Engineer: Which surface does this minibinder cover on the symmetrical bis(5'-nucleosyl)-tetraphosphatase from Bacillota?

The target is: MIDNYKNKLKSTLSEKRYKHSLGVCDEAVKLAEKYGADTEKAYTAGILHDCAKGYDTDEQIKLCQKYGVVLDDITLACKPVIHAPLGAKIAKAEYGVNDKDVLDAIMCHTVAKENMSLLDKIIYIADMIEPMRDFDGVEELRKAAYENIDRAFILGLKQSIVFNAQKNKIIHPNTLSAWNYMLMNGK

The 68-residue starting binder is: SDELERNFSPQQRARFESLKQDLADAAAAGGAGAENTPKGRVYADALRKLQNFLADRRQDEIDIRYLQ

Analyst: A largely polar patch of helices and loops. The binder's first two helices meet target Ser11 to Lys16, its third runs past target Asp56, Lys53 and Arg17, and its tail reaches target Met132 to Phe135. All structures and binding changes here are computed predictions, not measurements.

Engineer: Does the Q11T/D63Y variant hold the target more tightly?

Analyst: Seemingly not; its predicted grip stays similar. In the binder's second helix, Thr11 gives up glutamine's contacts with target Gly54 and Tyr55 but adds a hydrogen bond to target Ser11. In the third, Tyr63 adds one to target Lys169. Gains and losses may cancel, and the starting design remains the baseline.

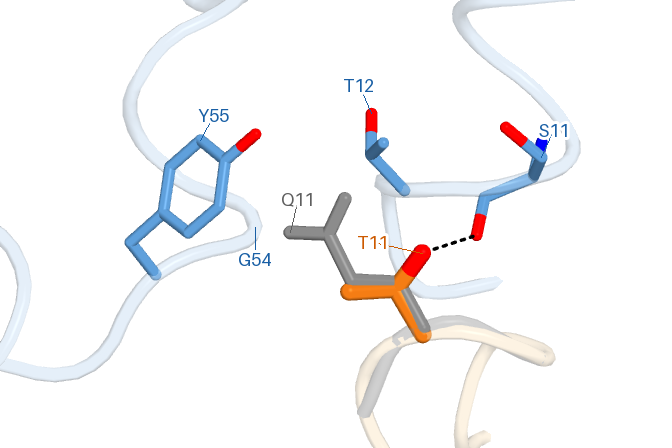
Q11T near target Ser11, Thr12, Gly54 and Tyr55, with the old side chain gray, the new orange and target residues blue. Only one of the repeated predictions is pictured each time, with dashes for its possible hydrogen bonds; the text goes by what most predictions agree on, which may be fewer bonds.

Engineer: Which direction does binding move with Q11H?

Analyst: Upward, in the prediction. His11 keeps glutamine's packing against target Thr12 and Tyr55 and hydrogen-bonds to target Glu59, while binder Gln12 takes over the bond to target Gly54's backbone. A ring that can both pack and donate a hydrogen bond probably suits this spot beside an acid. This becomes the baseline.

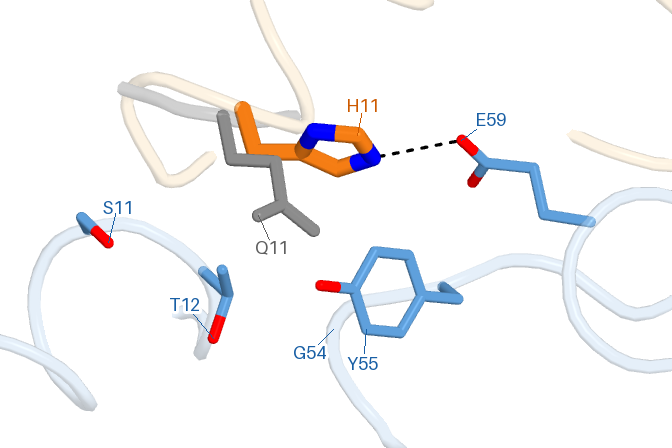
Q11H with target Ser11, Thr12, Gly54, Tyr55 and Glu59.

Engineer: Evaluate the effect of D63N on affinity.

Analyst: No discernible effect is predicted. In the current baseline, binder Asp63 forms a salt bridge with target Arg17. Neutral asparagine loses it but keeps the backbone hydrogen bond to target Arg133, and binder Tyr66 and Gln68 gain contacts. That bridge looks dispensable; the baseline stands.

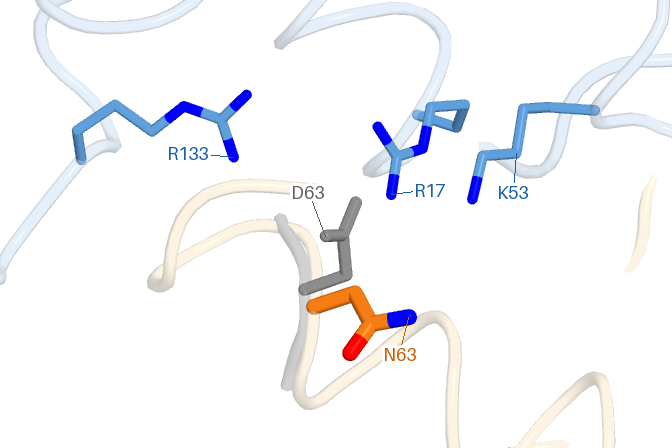
D63N with target Arg17, Lys53 and Arg133.

Engineer: So if I introduce I64T/L67Y, does binding go down?

Analyst: No, it is expected to hold steady. Smaller, polar Thr64 still touches target Arg17 but loses isoleucine's packing on Lys16 and Met132. In the tail, Tyr67 meets target Met128, Arg133 and Phe135, as leucine does. A new salt bridge from binder Asp63 to target Lys53 may compensate for the loss. Neither mutation is kept.

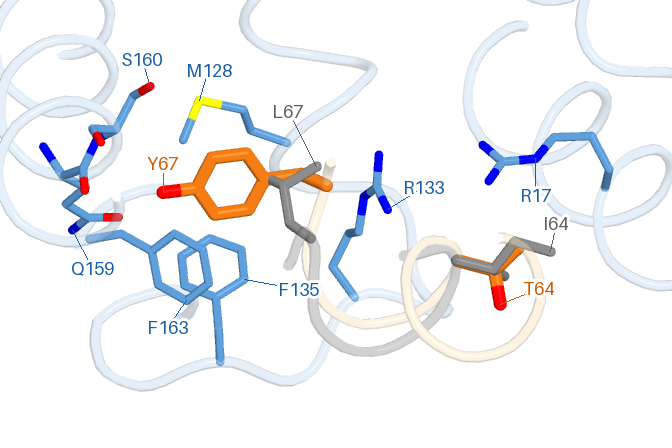
I64T/L67Y with target residues including Arg17, Met128, Arg133 and Phe135.

Engineer: Does N52L/I64Q tighten the hold?

Analyst: Seemingly not; the predicted grip loosens sharply, and the pair is dropped. Beforehand, binder Asn52 only grazes target Asp58, while Ile64 nestles against target Lys16, Arg17 and Met132. The variant has no reliable placement, so its contacts are unknown. A long polar side chain may fit poorly at 64, but either mutation could be responsible.

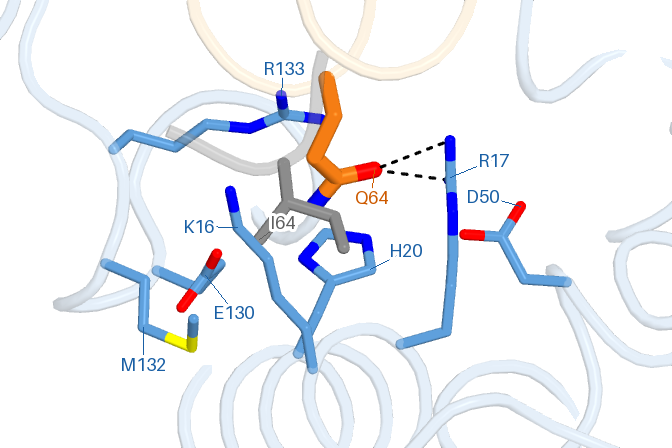
I64Q with target residues including Lys16, Arg17, Met132 and Arg133.

Engineer: Which way does binding go with P10M/K49I?

Analyst: Steeply downward, as modelled, so the baseline stays. Binder Pro10 rests on target Ser11, and Lys49 skims target Asp58. This variant cannot be positioned with confidence either. Proline may help shape the start of the second helix, though its role isn't isolated.

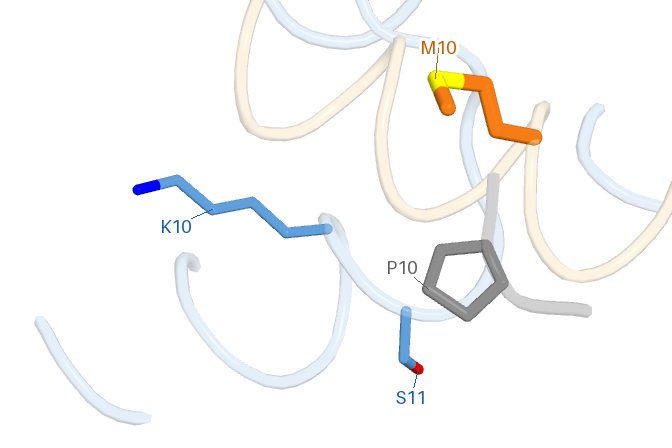
P10M laid onto the earlier design's pose, near target Lys10 and Ser11.

Engineer: What does D63E/L67P do to affinity?

Analyst: Predicted affinity increases. The longer Glu63 pairs with target Lys53 instead of Arg17. Pro67 lets go of target Met128 but stays against Arg133 and Phe135. Binder Tyr66 also gains Phe135, and binder Asp60 adds a backbone hydrogen bond to target Arg17. Better reach and a stiffer tail could both help, and the credit can't be divided. Both join Q11H in the baseline.

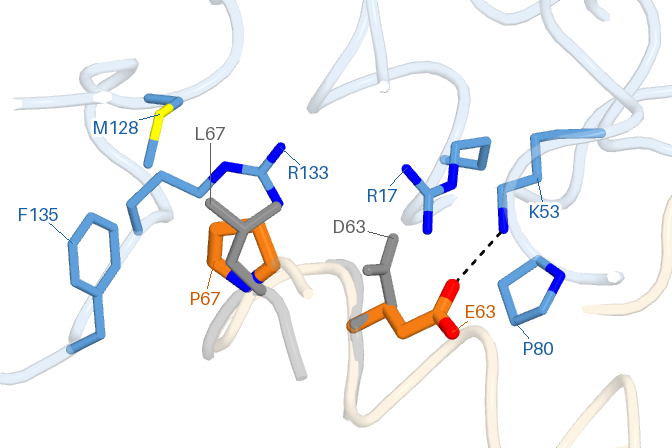
D63E/L67P with target residues including Arg17, Lys53, Arg133 and Phe135.

Engineer: If I introduce R65K, does binding drop?

Analyst: No, the prediction is level. Both residues bond backbone to backbone with target Asp134, which needs no particular side chain. Lysine adds some packing there, but isn't adopted.

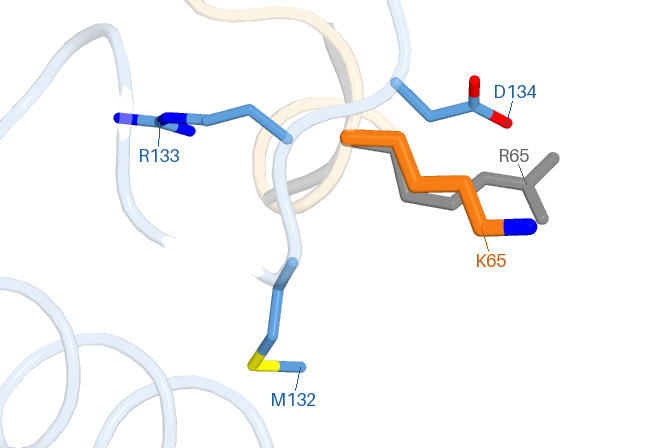
R65K with target Met132, Arg133 and Asp134.

Engineer: Does R13K/K49L grip more firmly?

Analyst: Seemingly not; its modelled grip loosens, and it is set aside. Binder position 13 has no stable contact with either residue, while Leu49 packs on target Asp58, which lysine only brushes. The salt bridge from binder Arg48 to Asp58 disappears, as do contacts from binder Ser9 and His11 to target Ser11 and Thr12, respectively. These indirect losses may explain the decline.

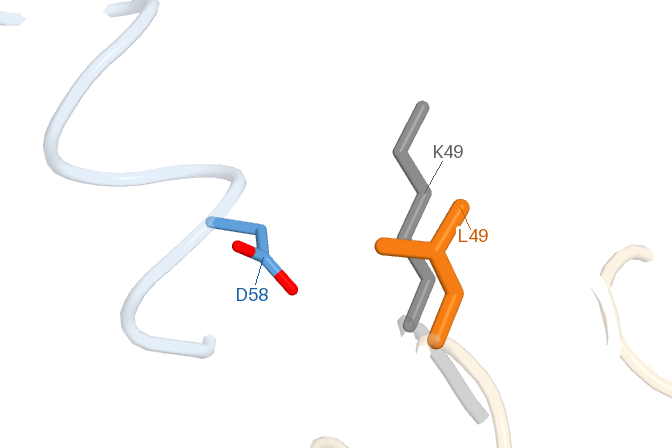
K49L beside target Asp58.

Engineer: Where does D60S/E63S take binding?

Analyst: Downward, by prediction. The serines hydrogen-bond to target Arg17, but binder Asp60's salt bridges to target Arg17 and Lys53 go, as does Glu63's to Lys53. Binder Asn7 and Arg48 also lose bonds. Since D63N is tolerated with Asp60 present, this basic patch probably needs at least one acid. Both acids stay.

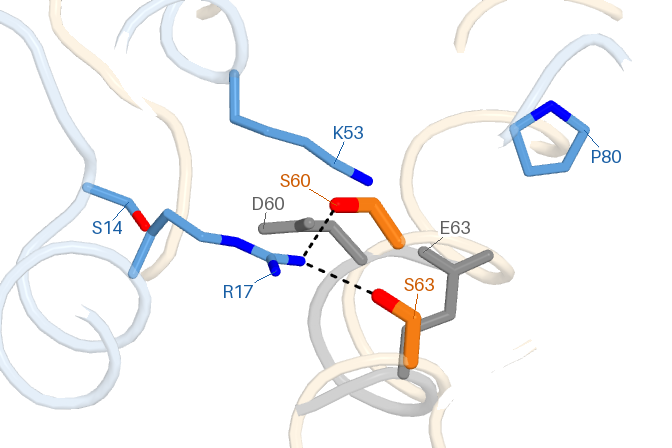
D60S/E63S with target Ser14, Arg17, Lys53 and Pro80.

Engineer: Evaluate S18R/R65K.

Analyst: Computed affinity is essentially unchanged. Neither serine nor arginine at binder position 18 engages the target consistently, and Lys65 again adds only packing on target Asp134. The baseline holds.

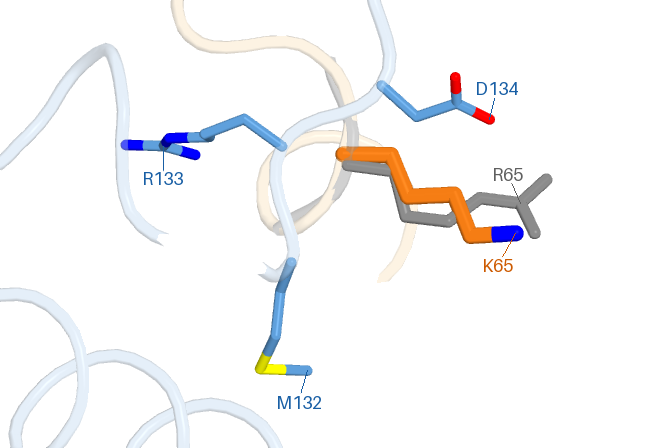
R65K near target Met132, Arg133 and Asp134.

Engineer: And with R13K/R65K, does binding fall?

Analyst: No, it should hold steady, by prediction. Binder position 13 still finds no lasting partner, and Lys65 keeps the backbone bond to target Asp134. Neither is kept, but R13K evidently isn't harmful in every combination.

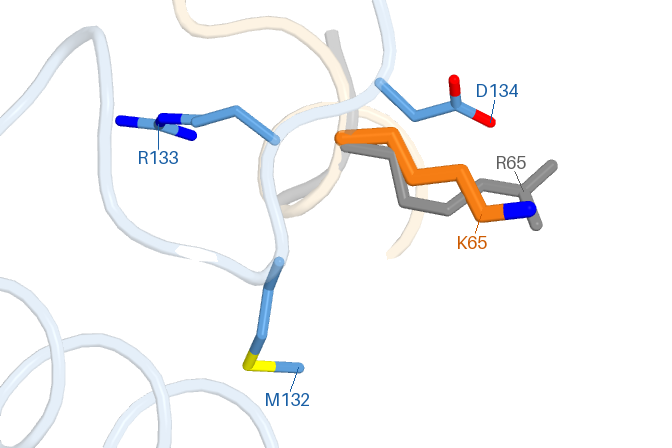
R65K alongside target Met132, Arg133 and Asp134.

Engineer: Does K49L/R65K hold on more tightly?

Analyst: Seemingly not; the expected grip is similar, so the baseline stays. Leu49 and Lys65 add packing on target Asp58 and Asp134, respectively, and the Arg48 bridge survives on the binder. Both halves of R13K/K49L are thus tolerated in other pairings; the contacts don't reveal why they disturb the interface together.

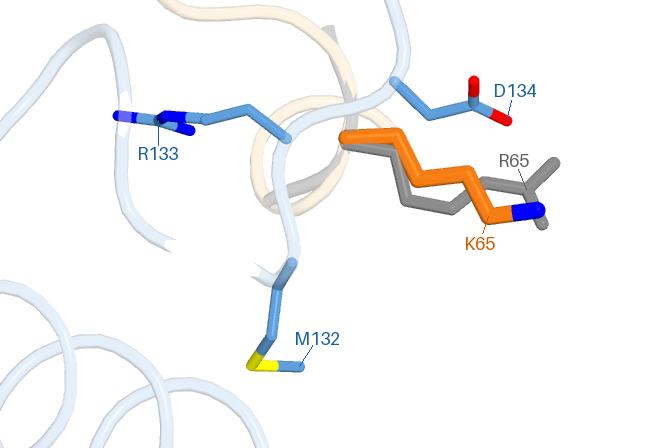
R65K with target Met132 through Asp134.

Engineer: Which direction does E35P/K49L move binding?

Analyst: Nowhere; the prediction stays flat. Position 35, in a binder loop, makes no steady target contact as glutamate or proline. Leu49 again leans on target Asp58, where a nonpolar side chain probably offers the carboxylate little. Neither carries forward.

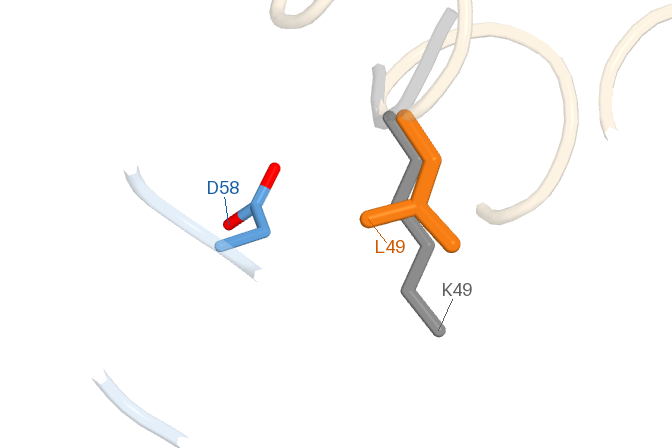
K49L next to target Asp58.

Engineer: How does A14E/R65K affect affinity?

Analyst: Not discernibly, as computed. The new acid in the binder's second helix has no consistent target partner, just like alanine, and Lys65 repeats its packing on target Asp134. The baseline is unchanged.

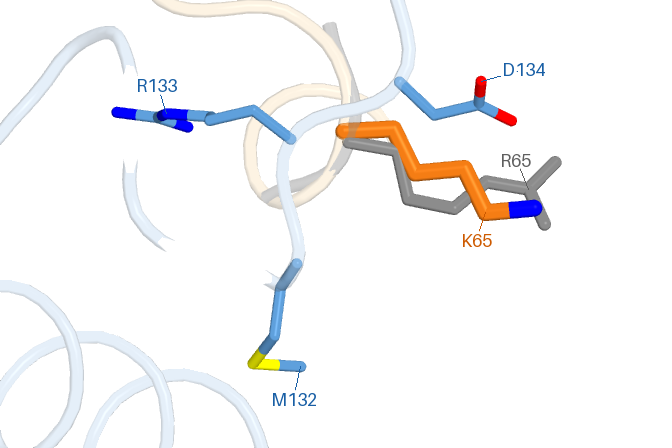
R65K beside target Met132, Arg133 and Asp134.

Engineer: So if I introduce N7D/I64V, does binding go down?

Analyst: No, predicted binding holds steady. In the binder's first helix, Asp7 adds hydrogen bonds to target Ser14 and the backbone of Glu15 and Lys16, but brings its charge close to Glu15's. Val64 preserves isoleucine's contacts, while binder Ser9 and Asp60 each lose a hydrogen bond. Repulsion and those losses may offset the gains, and the step isn't kept.

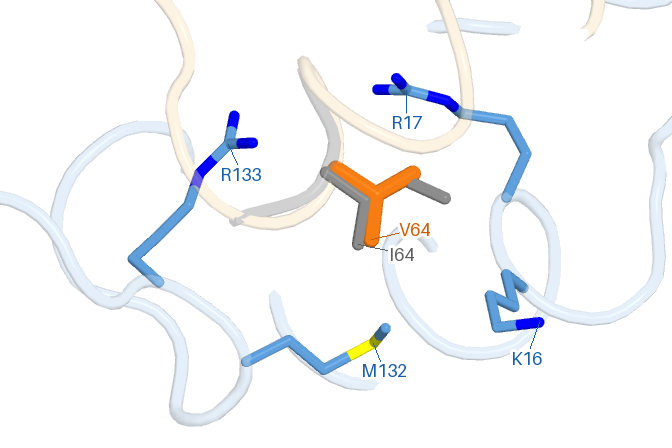
I64V with target Lys16, Arg17, Met132 and Arg133.

Engineer: Which design comes out best?

Analyst: Q11H/D63E/L67P, with a confidently modelled interface and much better predicted binding than the start.

Its sequence is: SDELERNFSPHQRARFESLKQDLADAAAAGGAGAENTPKGRVYADALRKLQNFLADRRQDEIEIRYPQ

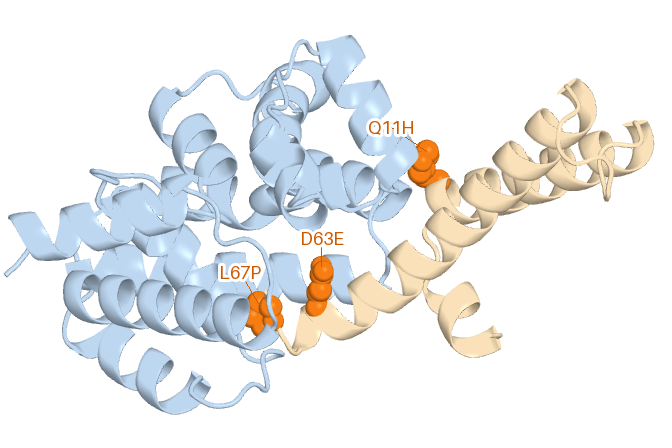
The final complex, with the target pale blue, the binder pale orange and side chains that differ from the start as orange spheres.

Engineer: What does this target want from a binder?

Analyst: The predictions favor histidine at binder position 11, packing on target Tyr55 and bonding to Glu59, and acids at 60 and 63 facing target Arg17 and Lys53. They favor a branched side chain at 64, where isoleucine or valine reaches target Met132, and Pro67, paired with Glu63, against target Phe135. The backbone at binder positions 63 to 65 holds target Arg133 and Asp134. Binder Arg15 and Arg48 meet the target's acids, and Glu61 meets its Lys16.

They argue against removing both acids at 60 and 63, and against N52L/I64Q, P10M/K49I and R13K/K49L as pairs. Extra packing on the target's aspartates, or new charges away from the interface, brings no predicted gain.